# Side-chain swaps in a nanobody against a UPF0235 protein

Our target was the UPF0235 protein ENN21_09055, from unclassified Spirochaetota.

Target sequence: MLPVYRCRPMNNMIMVDIIVSPKSSRQGVRLDDSGRIKVYLNSPPVDGKANEECLKLLSKTLGVAKTMISIERGASGRKKTLKIFGISREELAERIGKADLKK

Starting nanobody, numbered sequentially along the chain: QVQLVESGGGLVQAGGSLRLSCAASGITFIVYSMAWYRQDPGKQRALVARITNGGNTTYDDSVKGRFTISRDNAKNTVHLQMNSLKPEDTAVYYCNAESLIRIKTYWGQGTQVTVSS

Co-folded model of the target and the binder:
């Protein structure tokens, strides 16, 4: 019999679309001119390297553990859909906005 | 709590000008596209002008060349400069905030613009 899990509340789960730009000279999380979340990565677009850098950078920017972020769609593409636990859309917007202003 | 507060409406003669202002609070302003909509009696709200967070603008054809939308991200304000006003511009104008991060859409309470002939 499997042990009983203590799950986090599902009301803190969001699905977020992002666009990644690998092989960038600068690393960061930005808003593009249309208000989409754009993530600049140093890593080449080789499977695993860019994705790992992306999750690490977003974890820092959003203030959530990296294990709270997973790629639901687009693991091999520039357009990605992420599942994120432990943050609301309003908190995400605040964190992204602050990151965009301070660079 | 989120507030969008419009100001600058009023009564003006045809050919005159008005400057509408919208002050935003309770949102992370830079993640929103801002817009002005108008509502005629008995009709749905219609887009007048939009400005993205990156500054790209879109105008309804009827106001191009006469109206200018602008935003000030430091002051959390959006403006609509309305020049060469016509009686047909008479409506309630609403400030609108919308985000591609799929956060709630927000509306102001509206400001009346009346253009007399």
């Amino acid at each position: 019999m499997l042990p009983v899990y203590r799950c986090r509340p599902m009301n803190n789960m969001i699905m977020v679309d992002i666009i990644v730009s690998p092989k960038s000279s600068r690393q960061g999380v930005r808003l593009d001119d249309s208000g989409r979340i754009k993530v600049y990565l140093n890593s080449p677009p080789v499977d695993g390297k860019a994705n790992e850098e992306c999750l690490k950078l977003l974890s820092k920017t959003l203030g959530v553990a990296k294990t709270m972020i997973s790629i639901e769609r687009g693991a091999s593409g520039r357009k990605k859909t992420l599942k994120i636990f432990g943050i609301s859309r309003e908190e995400l917007a605040e964190r992204i906005g602050k990151a965009d202003l301070k660079k | 709590q989120v507030q969008l507060v419009e100001s600058g409406g009023g009564l003006v003669q045809a050919g005159g000008s008005l400057r509408l202002s919208c002050a935003a609070s309770g949102i992370t302003f830079i993640v929103y596209s801002m817009a002005w909509y108008r509502q005629d009696p008995g009709k749905q709200r219609a887009l007048v002008a939009r400005i993205t967070n990156g500054g790209n603008t879109t105008y309804d054809d009827s106001v191009k060349g006469r109206f200018t939308i602008s935003r000030d991200n430091a002051k959390n304000t959006v403006h609509l400069q309305m020049n060469s006003l016509k009686p047909e511009d008479t409506a309630v104008y609403y400030c609108n905030a919308e985000s591609l991060i799929r956060i709630k859409t927000y509306w102001g309470q509206g400001t009346q613009v009346t253009v007399s002939s």

Every structure and binding effect here was computed, not measured.

## 1. T28I

We begin in the nanobody's CDR1, where T28I replaced a threonine that only grazed target A93 and E94. The prediction flagged a possible affinity loss. The mutant could not be placed reliably on the target, so contacts offered no explanation.

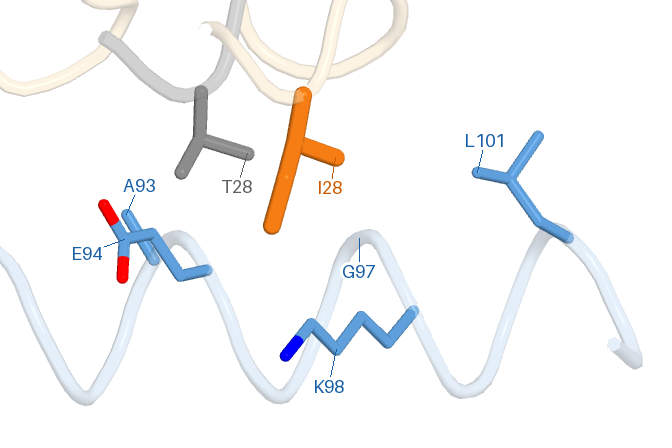
T28I near target A93 and E94, with the old side chain gray, the new one orange and target residues blue. Dashes in these pictures mark polar contacts in a single prediction; the text follows the consensus of the predictions, so the two can differ.

## 2. T28V, I30V and I101D

Next, T28V came with I30V and I101D. Binder I30 had rested on target G97 and L101, while I101, in CDR3, had packed against target I37 and L92 and made a backbone hydrogen bond to R89.

In this binder, the trio sharply reduced predicted binding, and no trustworthy pose emerged. Putting a charge into a hydrophobic patch was a plausible cause, though I101D was never tested alone.

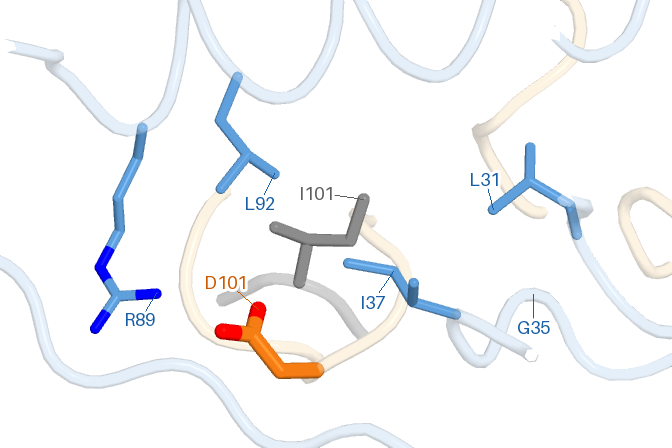
I101D, laid onto the earlier design's pose, near target I37, R89 and L92.

## 3. R102V

R102V exchanged a CDR3 arginine that had brushed target D17 and R89. Per the model, binding moved far upward, and this mutant became the current lead.

V102 packed against target E90, and binder I103 gained contact with target R89, although binder L100 lost its packing on target S34. Removing a long, positive side chain near R89 may have eased repulsion and let the loop settle.

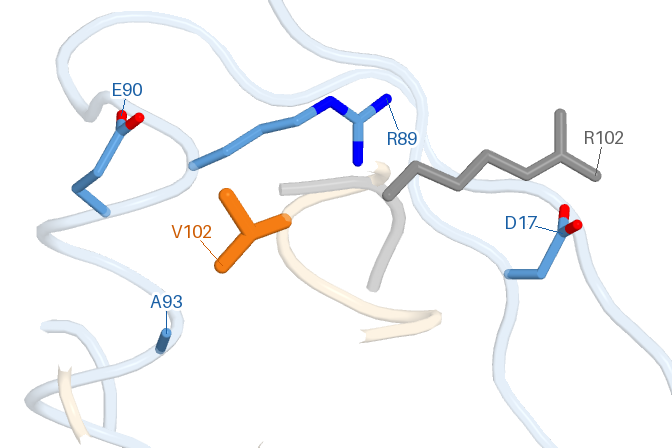
R102V beside target D17, R89 and E90.

## 4. I30R, G54R and I101L

Here I30R, G54R and I101L came together. Binder I30 had lain against target G97 and L101, G54 had skimmed target D33, and I101 had contacted target I37, L92, A93 and R89. With these swaps applied, binding was expected to stay about flat, leaving the lead unchanged.

Both arginines formed salt bridges with target D100, and the leucine additionally reached target L31 and I96. But binder R54 sat near the target's own R30, and binder V31 and T52 each lost a contact. Gains and costs may have cancelled.

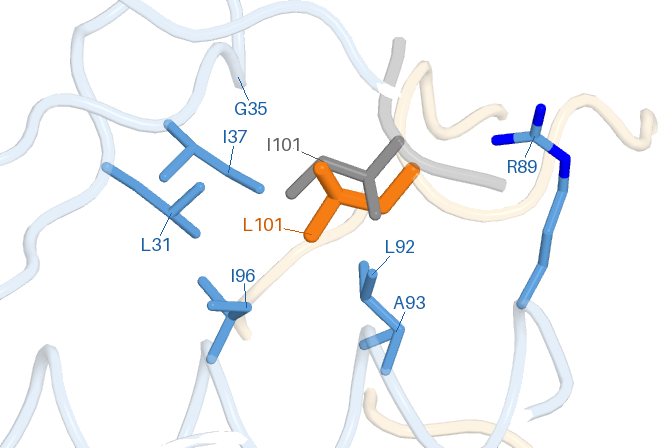
I101L among target L31, I37, L92 and I96.

## 5. N56R

Over in CDR2, N56R replaced an asparagine in faint contact with target D33. The prediction suggested little change in affinity, and the swap was not kept. R56 hydrogen-bonded to target S34, but a bond at the rim probably gained little over one to water.

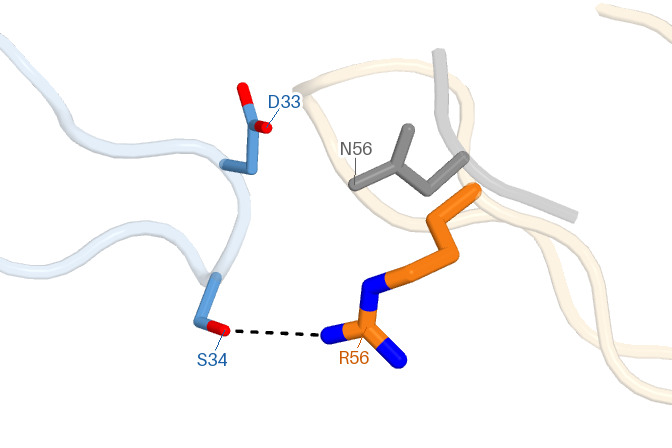
N56R beside target D33 and S34.

## 6. G54R, I101L and I103Q

G54R and I101L returned, now with I103Q. Binder G54 had bordered target D33, I101 had occupied the hydrophobic patch, and I103 had leaned on target R89. Together, the swaps reduced modelled binding.

Q103 hydrogen-bonded to target R89, and the leucine again reached further. R54, however, approached target R30 with no salt bridge to compensate, and CDR2 traded two hydrogen bonds to the target's backbone for other contacts with D33. Either that disturbance or the leucine could have been responsible.

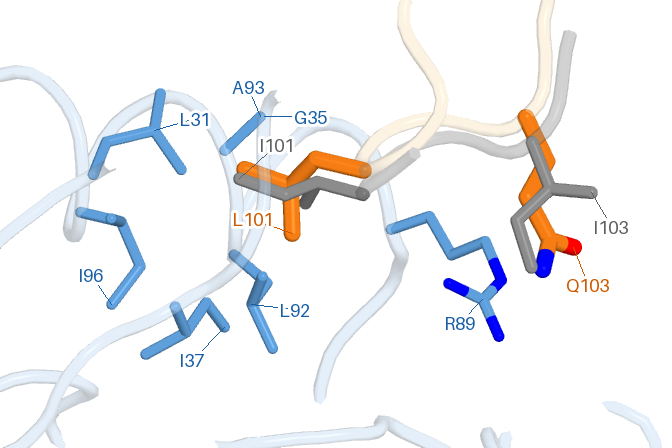
I101L and I103Q near target I37, R89 and L92.

## 7. I30D

Back in CDR1, I30D put aspartate where isoleucine had covered target G97 and L101. Computed binding moved far downward from the current lead.

D30 scarcely reached target L101, and binder T28 and V31 both lost their packing on target A93. A short, negative side chain probably suited neither this nonpolar surface nor the nearby target D100.

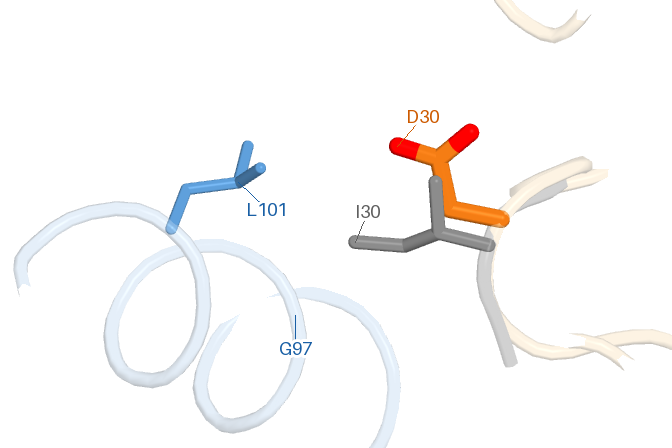
I30D beside target G97 and L101.

## 8. I30F

What about I30F, an aromatic ring in place of that same isoleucine against target G97 and L101? With this swap, binding was predicted to go down steeply.

F30 kept target G97 but lost L101. Binder T28 also came off target A93, although I101 gained target L31. Hydrophobicity alone was apparently not enough, and the rigid ring may have fitted the helix poorly.

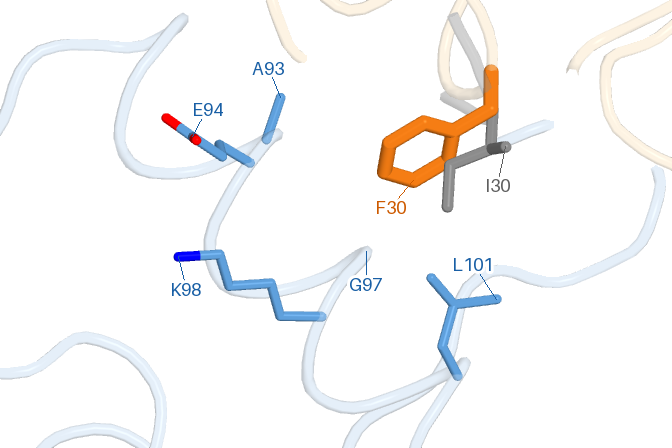
I30F near target A93, G97 and L101.

## 9. I30R, I103Q and T105N

This mutant combined I30R, facing target G97 and L101, with I103Q, facing target R89, and T105N, at a CDR3 position with no lasting target contact. The model flagged a possible affinity gain, and all three entered the current lead.

Binder R30 preserved the packing and added a salt bridge to target D100, despite lying near target K103. Q103 hydrogen-bonded to target R89, and I101 gained target I96. Arginine plausibly did two jobs, packing with its stem and pairing with its tip, but no single swap could take the credit.

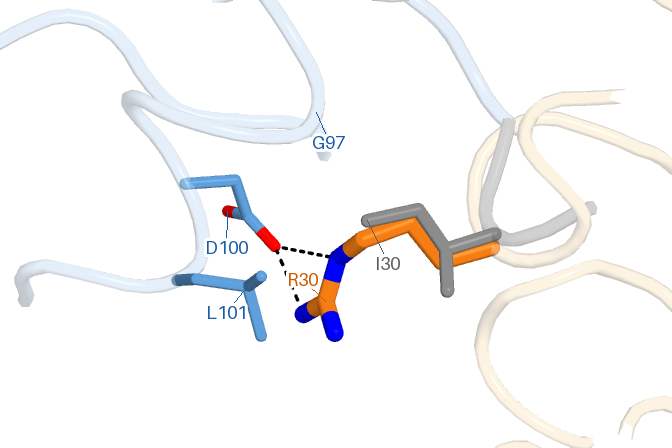
I30R beside target G97, D100 and L101.

## 10. I101L

Now I101L came alone. The isoleucine had touched target I37, L92, A93 and I96, with its backbone bonded to R89. In this binder, leucine reduced predicted binding.

All those contacts survived, so they did not explain the loss. In CDR2, G54 lost its backbone bond to target D33 while T52 and N56 gained bonds to that residue. Perhaps the different branching shifted how the nanobody sat.

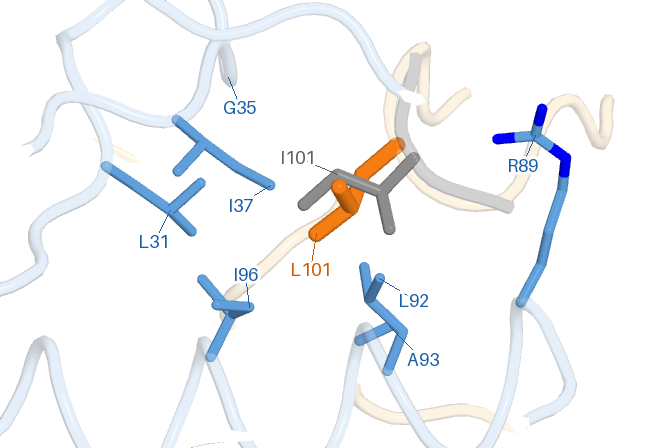
I101L among target I37, L92, A93 and I96.

## 11. R30L

R30L replaced the binder arginine that had packed along target G97 and L101 and paired with D100. Per the model, binding moved downward.

L30 held only target L101, and binder I101 lost target I96. This supported the idea that arginine's reach and charge both mattered here.

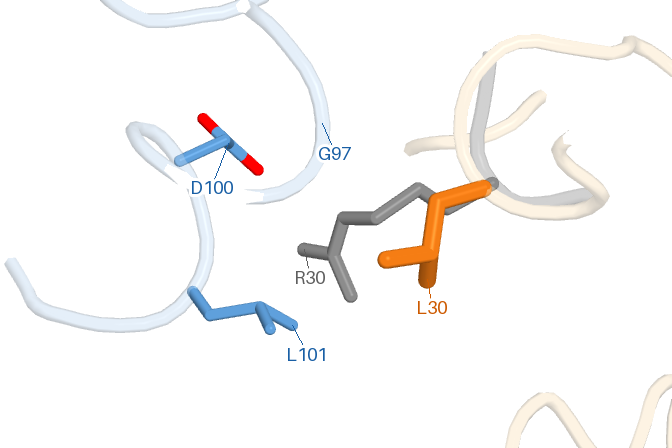
R30L beside target G97, D100 and L101.

## 12. Q103D

Q103D put a negative charge where glutamine had both packed against and hydrogen-bonded to target R89. With it applied, binding was expected to go down.

D103 kept the packing, but lost the hydrogen bond and formed no salt bridge. Aspartate may have been too short to meet the arginine's charged end.

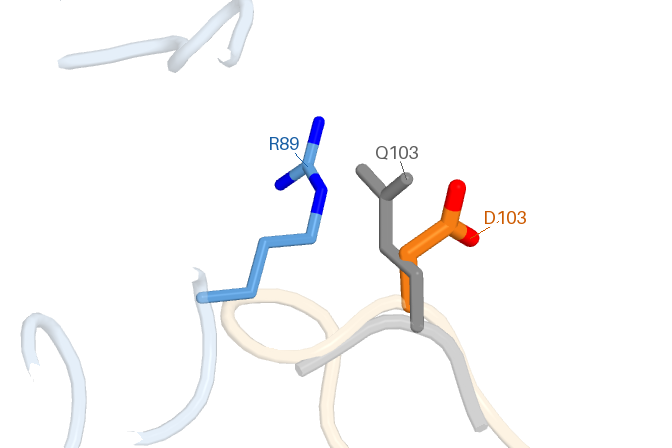
Q103D beside target R89.

## 13. V31I, I101V and Q103L

Then came V31I, I101V and Q103L. Binder V31 had sat against target L31 and A93, I101 in the hydrophobic patch, and Q103 against target R89. The prediction flagged a possible large affinity loss.

I31 kept the same partners, V101 fell short of target I96, and L103 gave up the hydrogen bond to target R89. Binder T28 also lost target E94. An underfilled patch may have contributed, though the swaps were not separated.

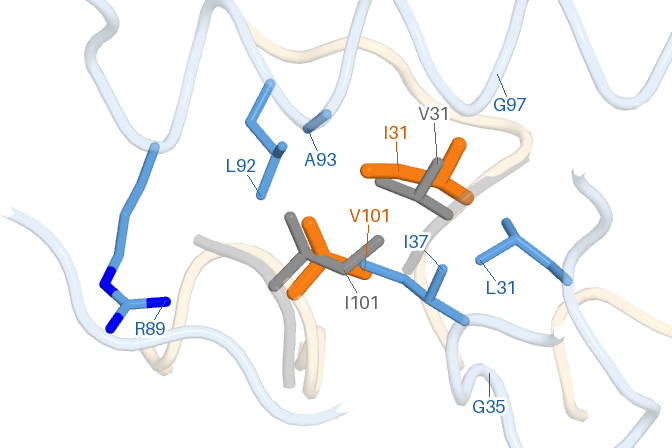
I101V and V31I near target L31, I37, L92 and A93.

## 14. L100R

L100R changed a CDR3 leucine lying loosely beside target S34, G35 and R36. It left modelled binding essentially unaltered and was not carried forward.

R100 hydrogen-bonded to the backbone of target S34 and packed against R36. The cost of ordering a flexible side chain may have offset those contacts.

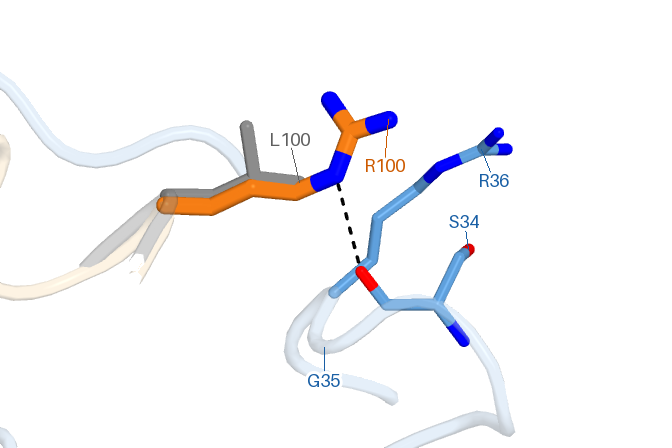
L100R beside target S34, G35 and R36.

## 15. E98Y

E98Y replaced a CDR3 glutamate that had made no persistent contact with the target. Computed binding moved upward, and this mutant became the current lead.

Y98 had no regular target partner either. Binder R30 gained a hydrogen bond to the backbone of target G97, while Q103 lost its bond to target R89. That exchange hardly explained the result, so an indirect effect on loop shape remained a guess.

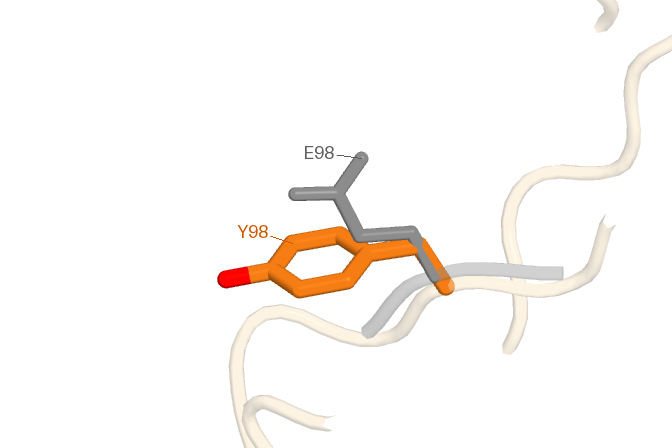
E98Y, with no target residue close enough to be drawn.

## 16. L100K

L100K put lysine in place of the leucine skirting target S34, G35 and R36. With this swap, binding was predicted to stay roughly flat, and the current lead stood.

K100 bonded to the backbone of target S34 but brought its charge near target R36, two effects that perhaps balanced.

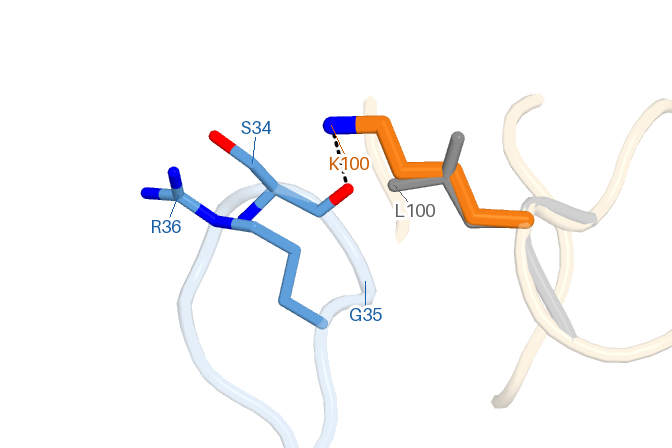
L100K beside target S34, G35 and R36.

## 17. L100I, V102W and K104M

L100I, V102W and K104M all fell in CDR3. Binder L100 had grazed target S34 through R36, V102 had rested on target E90, and K104 had formed a salt bridge with that same glutamate. The combination greatly reduced predicted binding.

I100 packed against target G35 and R36, W102 against R89, L92 and A93, and M104 against R89. The salt bridge vanished, and binder I101 lost both target L92 and its backbone bond to R89. CDR1 contacts shifted too. Tryptophan may have crowded out I101, though the lost charge could also have mattered.

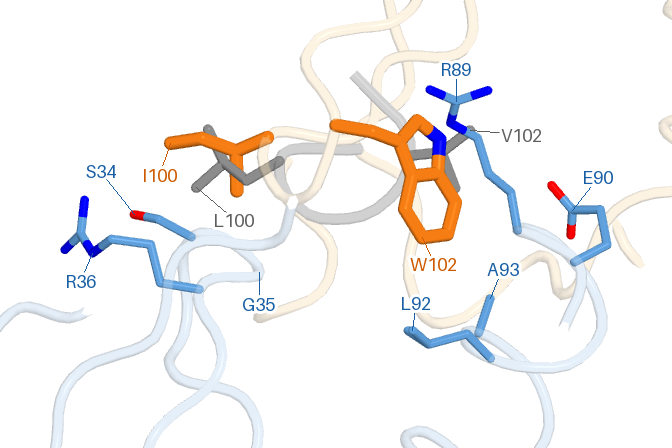
V102W and L100I near target R36, R89 and L92, with the old binder laid onto the new pose.

## What this target wanted

The best design was mutant 15, carrying I30R, E98Y, R102V, I103Q and T105N. Its predicted binding was far better than that of the starting nanobody, and its interface was modelled with confidence.

Final sequence: QVQLVESGGGLVQAGGSLRLSCAASGITFRVYSMAWYRQDPGKQRALVARITNGGNTTYDDSVKGRFTISRDNAKNTVHLQMNSLKPEDTAVYYCNAYSLIVQKNYWGQGTQVTVSS

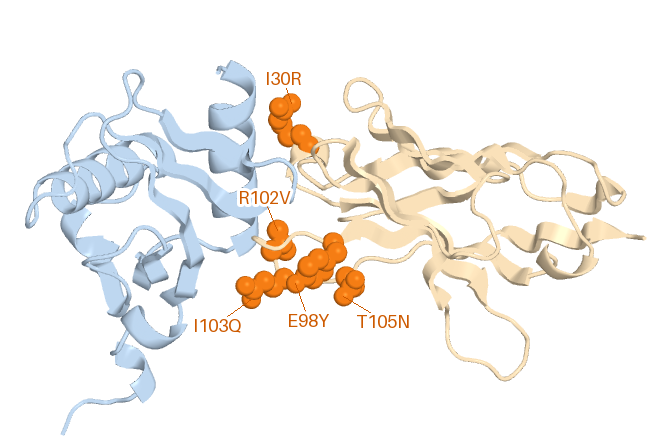
The final complex, with the target pale blue, the binder pale orange and side chains changed from the start as orange spheres.

The predictions favored isoleucine at binder position 101, against target I37, L92, A93 and I96, with V31 covering target L31 and A93. At binder position 30 they favored arginine, which combined packing with a salt bridge to target D100. Around target R89 and E90, the preferred set was a compact V102, the clearest single gain, with a neutral Q103 and a positive K104. Binder T52, N53 and G54 held the target's backbone around D33, and Y98 seemed to help indirectly.

The predictions argued against aspartate, phenylalanine or leucine at binder position 30, isoleucine at 28, aspartate at 103, and replacing I101, even with leucine. Adding positive side chains at binder positions 56 or 100 made new hydrogen bonds but brought no clear gain in predicted binding.